A minibinder for an EVE domain-containing protein

The target was an EVE domain-containing protein from Micrococcales, and the sequence used may represent just one domain of it. Its binding site consisted mostly of loops, which presented several arginines, a methionine and stretches of accessible backbone.

Target sequence: MPARLGGTPLRRGKLTSMDSVATPSRSDAHWLLPINPAAHAEHQPDDWRTRSDATAVWAAIGRSQPLERWCLRSGYRTMRAGDVIWAYLAVRQEVCAFGRVRAVVEADGAWFVDVTWDEHATRALNRSPVARGRFGQVPMSTCRARATAVEVLCCAMEDLL

Starting binder, 65 residues: MFLEILRRLGIEPDDDDNRDVARKLFDIHVAAHGDTPEARERFIEFARQYARGEISYEELEAKLR

Predicted complex (target, then binder):
């Protein structure tokens, strides 16, 4: 029996607080979802990074697309519900939102993803995004995040939450 | 050849998703303009513009055709 109950108390309290954010695990499948905000400017007001409803922007962009879902040019063969998604703003070259795959859907020969964006994590990322230079991968399309990128992103999330 | 194009774009050969998209786009460009050193340089420049977020995917496709 340990000299005290469990390990150090609160070592992960800010990360695993009762809000059920479903902290990303390094063993999850992680995806980078590139987004071109110029194509979606009407859904991104100038102050979008500081708004109290941080996920509304990403939800609105998703709903504006065909089938009210994010179109996938790649990754759909192996992407599964529960996988981690990081929104990557190509024009700023930074990760700015965190969510999980709710469903991958095929319609009329095209593939789409329905994403549940996490409000708390996304608000933190909107204010302190992760630059591409830190995680080193170049997303040309929706892509599986490489192990080194996953490590950087998970560490950043732990520090922010 | 194409592996060198990937290297210049910073795409690892085992980055399947990005490699496959880059291959599709390069094949579009070659079909329209041939596989010449000049066409390869234009492809790399346009792909870099896209990766930097300077142009959309649709604009990239249009430039490659």
């Amino acid at each position: 029996m340990p000299a005290r109950l469990g390990g150090t108390p609160l070592r992960r309290g800010k990360l695993t607080s009762m809000d059920s954010v479903a902290t990303p695990s390094r063993s999850d499948a992680h995806w980078l979802l590139p987004i071109n905000p110029a194509a979606h400017a009407e859904h991104q007001p100038d102050d979008w990074r500081t708004r109290s409803d941080a996920t509304a922007v990403w939800a609105a962009i998703g709903r504006s697309q065909p089938l009210e879902r994010w179109c996938l040019r790649s990754g759909y063969r192996t992407m599964r519900a529960g996988d981690v998604i990081w929104a990557y703003l190509a024009v700023r070259q930074e990760v700015c939102a965190f969510g999980r795959v709710r469903a991958v859907v095929e319609a009329d020969g095209a593939w789409f993803v329905d994403v549940t964006w996490d409000e708390h994590a996304t608000r933190a990322l909107n204010r302190s995004p992760v630059a591409r230079g830190r995680f080193g991968q170049v997303p040309m399309s929706t892509c599986r995040a490489r192990a080194t990128a996953v490590e950087v992103l998970c560490c950043a999330m732990e520090d922010l939450l | 050849m194409f592996l060198e194009i990937l290297r210049r774009l910073g795409i690892e050969p085992d980055d399947d998703d990005n490699r496959d998209v880059a291959r599709k786009l390069f094949d579009i460009h070659v079909a329209a303009h041939g596989d010449t050193p000049e066409a390869r340089e234009r492809f790399i420049e346009f792909a870099r513009q896209y990766a930097r977020g300077e142009i959309s995917y649709e604009e990239l496709e249009a430039k490659l055709r």

All structures and binding outcomes here were computational estimates, and none was measured.

In the starting model, the binder's second helix lay against the target's loops. Binder Asp17 hydrogen-bonded to the backbone of target Gly75 and Arg144, binder Asn18 did the same with target Val138, Met140 and Ser141, and binder Val21 rested on that serine. In the preceding binder loop, Ile11 touched target Met140, Glu12 and Asp14 met target Arg146, and Asp15 hydrogen-bonded to target Gln137. Farther along the binder, Tyr50 engaged target Met140, while Tyr57 and Glu58 met target Arg73. This binder served as the initial running best, and each design was made from, and compared with, the running best of the moment.

Design 1 combined Asp17→Asn in the binder's second helix with Tyr50→Phe in its third, and on a quick pass the pair seemed to hurt predicted binding badly. Asp17 had bonded to the target backbone at Gly75 and Arg144, and Tyr50 had both leaned on target Met140 and bonded to its backbone. The mutations removed a charge and a hydroxyl while roughly preserving shape. No reliable binding arrangement emerged, so I could neither inspect new contacts nor assign the loss to one mutation.

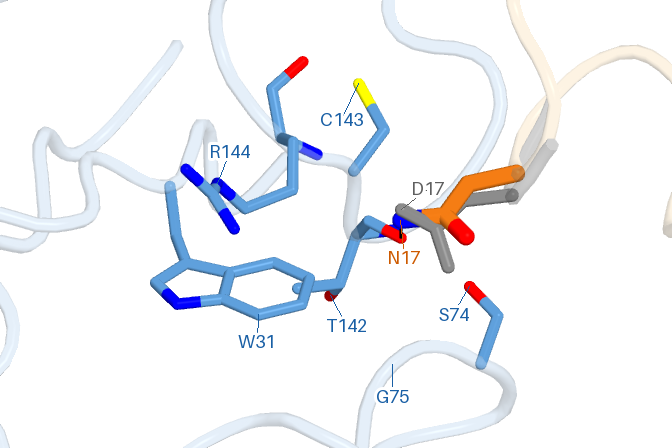
Binder Asp17→Asn, with the old side chain in gray, the new one in orange, and target residues including Gly75, Cys143 and Arg144 in blue. Each close-up shows one of several predicted models, with close polar atoms joined by dashes; the text goes by what most predictions agree on, which may be fewer bonds.

Design 2 made Tyr57→Gln in the binder's fourth helix, and the way I read the prediction, it was a loss for binding. The tyrosine had lain against target Arg73, whereas glutamine only grazed that residue and target Asn36. The neighboring salt bridge from binder Glu58 to Arg73 also disappeared, although binder Val21 picked up contact with target Met140. An aromatic ring offers arginine a broad, flat surface, which may have held it in place for the salt bridge.

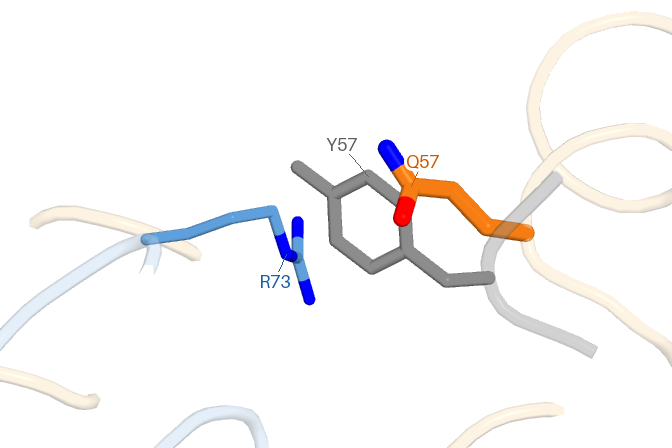
Binder Tyr57→Gln beside target Arg73.

Design 3 tried Tyr57→Leu, and our model estimated that it greatly diminished binding. The binder could no longer be placed on the target with confidence. Taken with the glutamine result, this suggested that target Arg73 favored the tyrosine ring itself, since neither a polar amide nor a branched hydrocarbon stood in for it. Tyr57 stayed.

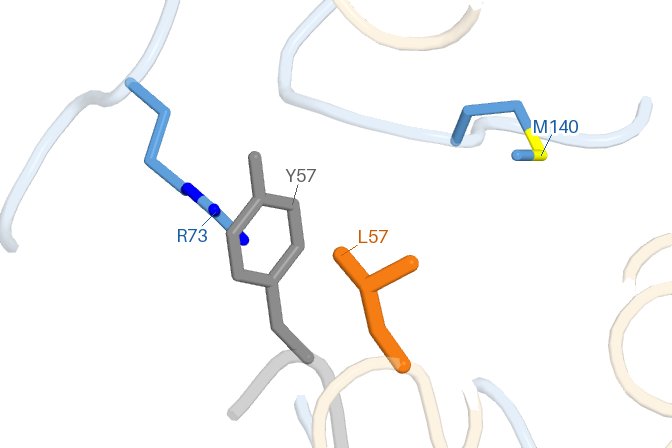
Binder Tyr57→Leu with target Arg73 and Met140.

When it came to design 4, Val21→Phe with Lys24→Arg in the second helix, predicted binding to the target got better. Valine had touched only target Ser141, but the larger phenylalanine also reached target Arg73 and Met140. Lys24 had had no stable partner, while arginine hydrogen-bonded to the backbone of Arg73. Elsewhere, the backbone of binder Gly53 gained a bond to target Asn36, binder Asn18 stopped packing against Met140, and binder Tyr50 lost its bond to that residue's backbone. Greater reach plausibly helped at both mutated positions, though this design did not separate them. Both mutations were carried forward in the new running best.

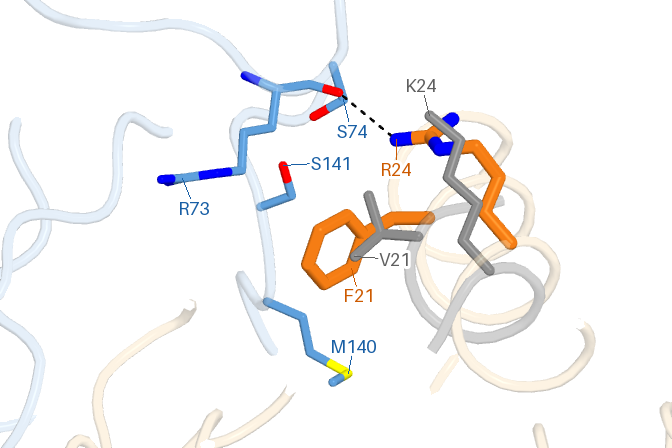
Binder Val21→Phe and Lys24→Arg with target Arg73, Ser74, Met140 and Ser141.

A quick pass on design 5, Asp17→Phe, predicted severe harm to binding. Aspartate had sat against target Cys143 and bonded to the backbone of target Arg144. The phenylalanine variant gave no trustworthy complex. Its side chain could not have made that hydrogen bond, and I suspected that the ring was also too bulky to sit so close to the target's main chain.

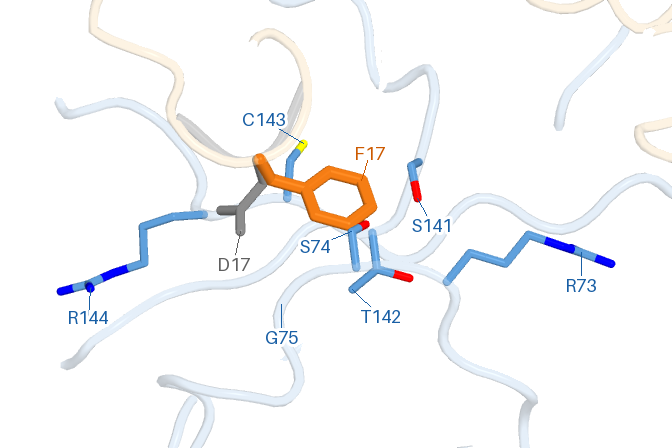
Binder Asp17→Phe laid onto the earlier design's pose, near target Gly75, Cys143 and Arg144.

Design 6 put Asp15→Gln in the loop before the second helix, and as I saw it, the computed result was a loss for binding. The hydrogen bond to target Gln137 gave way to glancing contacts with target Gln137, Val138, Cys143 and Arg146. Binder Asp17 and Asn18 gained hydrogen bonds to the target, but binder Gly53 lost its bond to target Asn36. The short, charged aspartate apparently suited Gln137 better than a longer, neutral amide did.

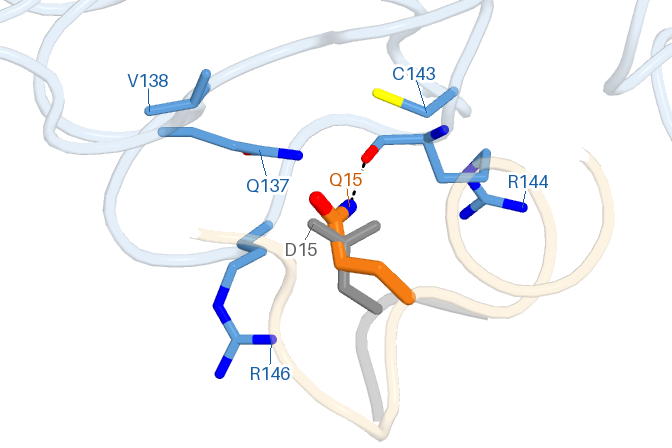
Binder Asp15→Gln among target Gln137, Val138, Cys143, Arg144 and Arg146.

For design 7, our model estimated that Ala47→Phe in the third helix sharply diminished binding. Alanine had scarcely reached target Met140, and phenylalanine packed against it. However, binder Tyr50 lost its own contact with Met140, and binder Asp15 traded its bond to target Gln137 for a salt bridge with target Arg146. The added ring seemed to displace an existing partner of the methionine, so a new hydrophobic contact came at a cost to the wider interface.

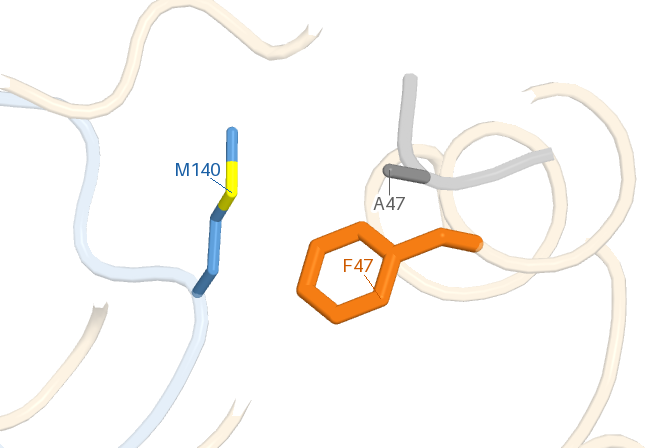
Binder Ala47→Phe beside target Met140.

As for design 8, Phe21→Ala, modelled binding to the target got worse. Alanine still touched target Met140 but could not span to target Arg73 and Ser141. Hydrogen bonds went as well, from binder Asn18 to the Ser141 backbone, binder Arg24 to the Arg73 backbone, and binder Gly53 to target Asn36. This single mutation showed that Phe21 contributed in its own right, perhaps partly by seating the helix so that nearby polar groups lined up.

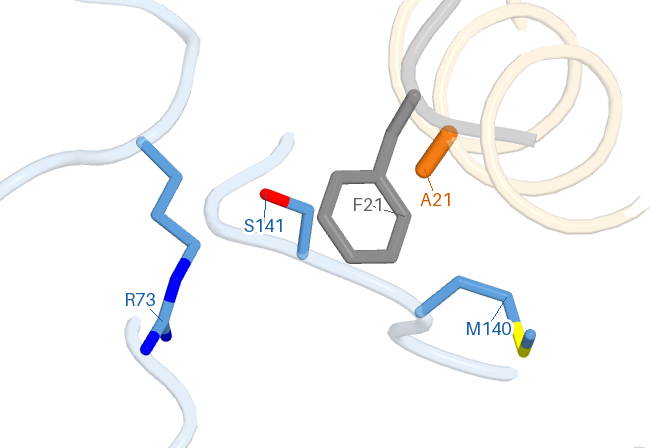
Binder Phe21→Ala with target Arg73, Met140 and Ser141.

Design 9 paired Asp17→Ser with Asn18→Met, which at a quick pass seemed to hurt computed binding a great deal. Serine kept the contact with target Cys143 but lost the bond to the backbone of target Arg144. Methionine lay against target Pro139, Met140, Ser141 and Cys143 without any of asparagine's backbone hydrogen bonds. Binder Asp15 also let go of target Gln137, and the bond to target Asn36 shifted from binder Gly53 to Ile55. Packing alone appeared a poor substitute for pairing with the target's backbone, though the blame could not be divided between the mutations.

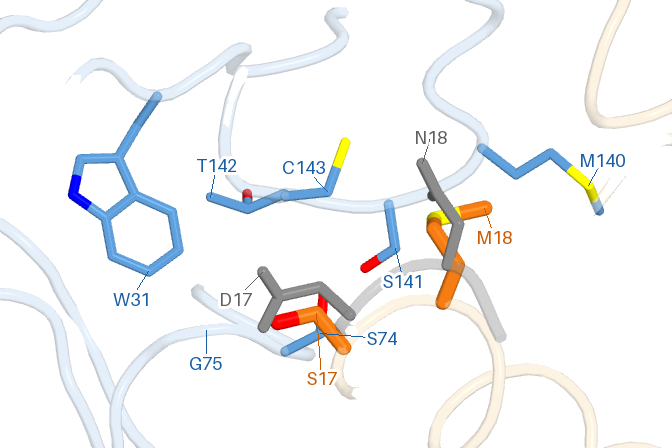
Binder Asp17→Ser and Asn18→Met with target residues including Gly75, Met140, Ser141 and Cys143.

Design 10 carried Ala39→Ser and Ala47→Ser, both in the third helix, and by my reading the pair was a loss for predicted binding. Position 39 had no lasting contact with the target before or after, and position 47 only brushed target Met140 in either form. The contacts did not explain the result. Serine generally favors helices less than alanine does, but that remained a guess at the cause.

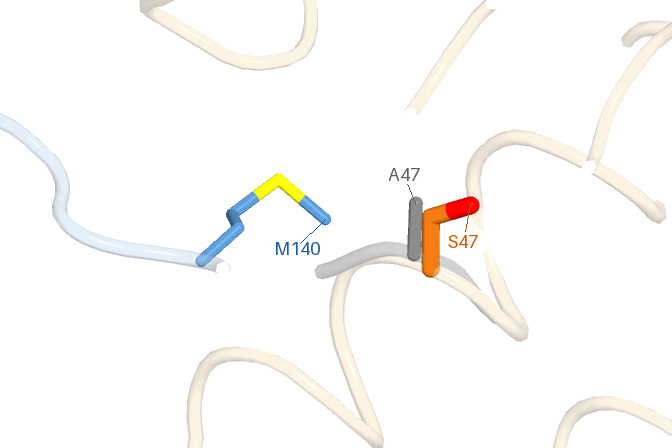
Binder Ala47→Ser beside target Met140.

In design 11, our model estimated that the loop mutations Glu12→Trp and Gly53→Gln together diminished binding. Tryptophan rested on target Arg146 as glutamate had, but without a complementary charge. Gln53 made contact with target Asn36 and Ala90, while the backbone bond that glycine had made to Asn36 was gone. Glycine permits backbone angles that are difficult for other residues, so a reshaped loop, the missing charge or both could have been responsible.

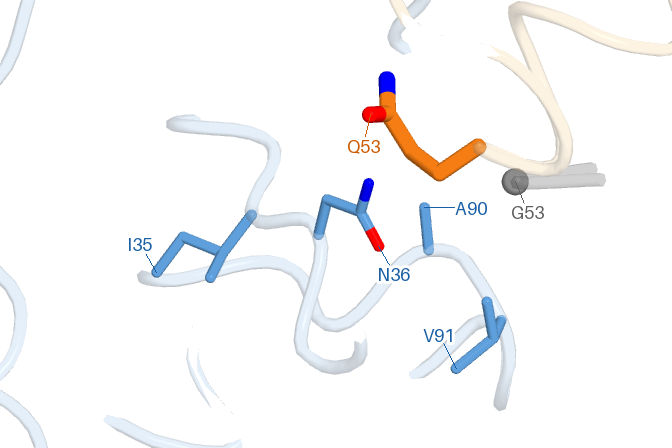
Binder Gly53→Gln with target Ile35, Asn36, Ala90 and Val91.

When it came to Ala47→Val and Glu58→Asp in design 12, expected binding got much worse. Valine pressed against target Met140 and binder Tyr50 came away from it, as had happened with phenylalanine at position 47. Aspartate, one carbon shorter than glutamate, kept the charge at position 58 but lost the salt bridge to target Arg73. Binder Phe21 also lost touch with that arginine. Crowding at one position and insufficient reach at the other were both plausible causes.

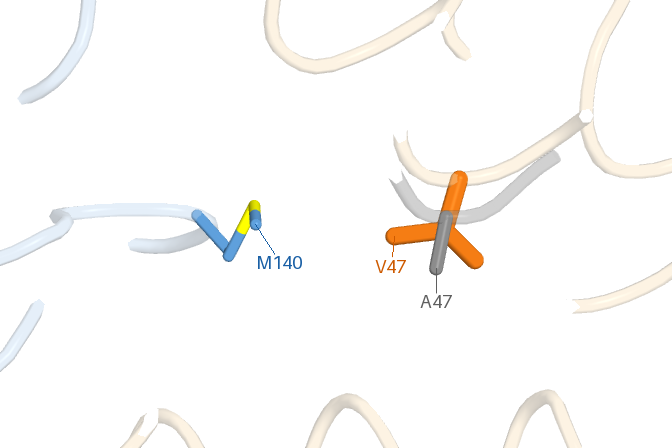
Binder Ala47→Val beside target Met140.

A quick look at design 13, Asp15→Tyr, showed a steep drop in predicted binding. Tyrosine found no consistent partner to replace target Gln137. Binder Asp14 lost its salt bridge to target Arg146 and binder Tyr50 lost contact with target Met140, which added contacts from binder Asn18 did not offset. Both replacements for Asp15 had been larger and uncharged, so I inferred that this loop preferred a small acid near the target's arginines.

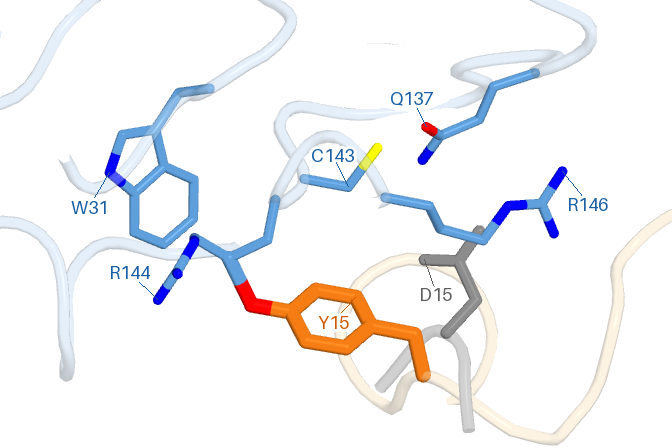
Binder Asp15→Tyr among target Trp31, Gln137, Cys143, Arg144 and Arg146.

Design 14 was Phe21→Leu, and the way I saw it, the prediction amounted to a heavy loss for binding. Phenylalanine had bridged target Arg73, Met140 and Ser141, whereas leucine yielded no dependable placement of the binder. Hydrophobicity alone was apparently insufficient, and the flat ring may have mattered. The contacts could not tell me why leucine fared worse than the smaller alanine.

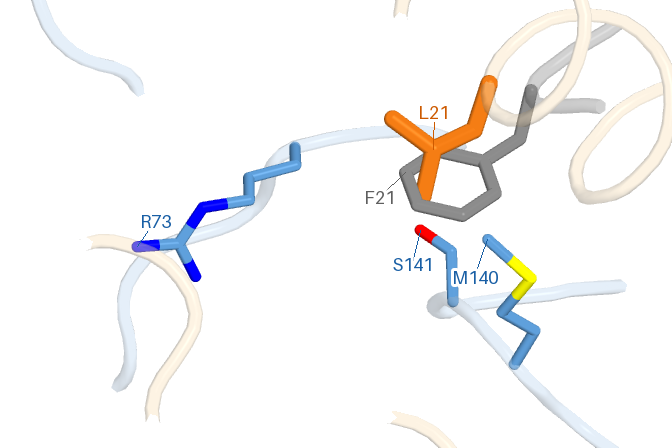
Binder Phe21→Leu with target Arg73, Met140 and Ser141.

Design 15 made Asp17→Asn alone, and our model estimated that it boosted binding. Asparagine kept both the contact with target Cys143 and the bond to the backbone of target Arg144, so the contacts offered no direct explanation. A neutral amide may have been easier to bury against backbone than a charged carboxylate. The same mutation had been part of the large predicted loss in design 1, but that design also carried Tyr50→Phe and lacked Phe21 and Arg24, so the difference could not be pinned on position 50 alone. Asn17 joined the running best.

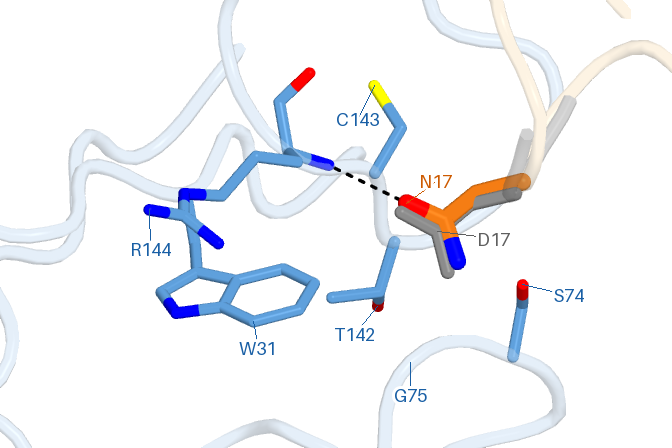
Binder Asp17→Asn with target residues including Gly75, Cys143 and Arg144.

With Ala47→Ser on its own in design 16, predicted binding stayed about where it was. Serine skimmed target Met140 just as alanine had, and binder Ala51 lost its contact with that methionine at little apparent cost. Position 47 thus seemed to tolerate another small residue. This cast some suspicion on Ala39→Ser in design 10, although the background had changed since. The running best kept Ala47.

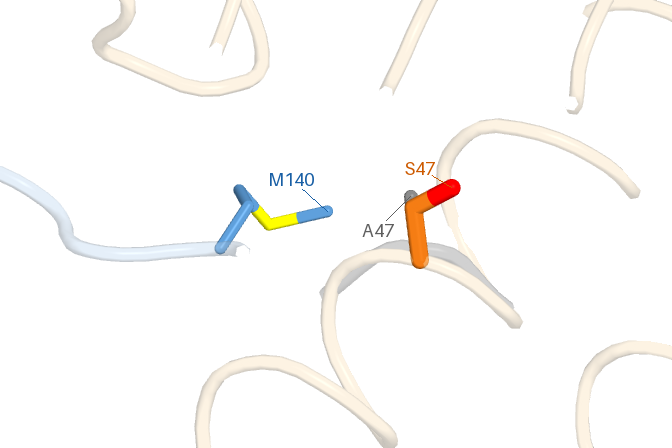
Binder Ala47→Ser next to target Met140.

On a quick pass, design 17, Ala22→Val in the second helix, seemed to help modelled binding. Alanine had made no persistent contact, while valine reached target Met140. Binder Phe21 gave up its contact with target Arg73 but stayed on Met140 and Ser141. Unlike the larger residues at position 47, Val22 added hydrophobic surface around the methionine without dislodging binder Tyr50, which probably accounted for the gain. This design became the running best.

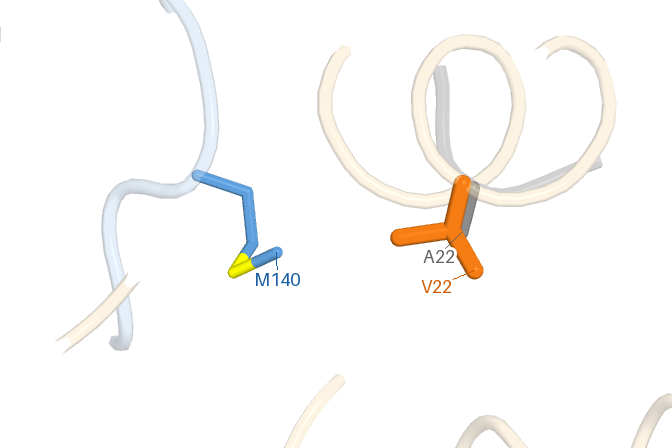
Binder Ala22→Val beside target Met140.

Design 18 combined Asn18→Ile with Ile55→Val, and to my eye it was a large loss for computed binding. Ile18 lay against target Pro139, Met140, Ser141 and Cys143, but its hydrocarbon side chain could not bond to their backbone. Binder Ile11 lost contact with Met140, while binder Phe21 regained target Arg73. Val55, in a binder loop, preserved the backbone bond to target Asn36. Position 18 was therefore the likelier cause, echoing design 9, although it was never mutated alone.

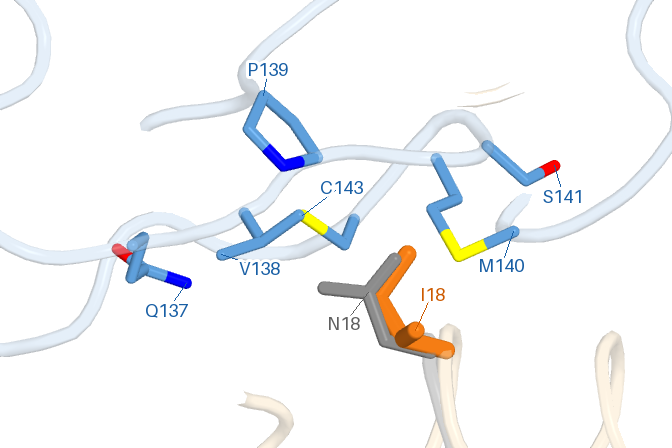
Binder Asn18→Ile with target residues including Val138, Pro139, Met140, Ser141 and Cys143.

The overall best was design 17, which carried Asp17→Asn, Val21→Phe, Ala22→Val and Lys24→Arg and was predicted to bind far better than the starting binder.

Final binder: MFLEILRRLGIEPDDDNNRDFVRRLFDIHVAAHGDTPEARERFIEFARQYARGEISYEELEAKLR

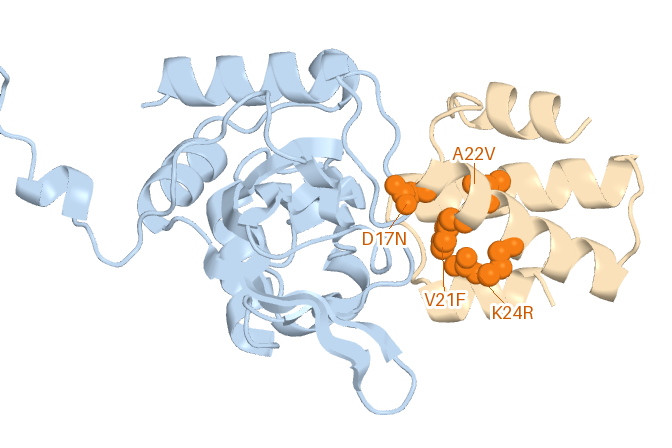
The whole final complex, with the target in pale blue, the binder in pale orange and the side chains that differ from the start as orange spheres.

Taken together, the predictions favored a binder that met the target's loops with short polar side chains. Asparagines at binder positions 17 and 18 paired with the target backbone at Arg144 and at Val138, Met140 and Ser141, while aspartates at 14 and 15 met target Arg146 and Gln137. Around target Met140, they favored a fitted hydrophobic shell of binder Ile11, Phe21, Val22, Tyr50 and Ala51, with an aromatic ring at 21, a modest branched side chain at 22 and only a small residue at 47. Target Arg73 was best served by tyrosine at binder position 57, alongside a glutamate at 58 long enough for the salt bridge and an arginine at 24 that reached its backbone, though those last two were only changed in pairs. The binder loop holding Gly53 and Ile55 met target Asn36 through its own backbone.

The predictions disfavored bulky or hydrophobic replacements for the binder's hydrogen-bonding residues at 15, 17 and probably 18, removal of the rings at 21 and 57, and added bulk at 47. Extra packing tended to pay off when it left the binder's central backbone hydrogen bonds, and its existing packing around target Met140, largely in place.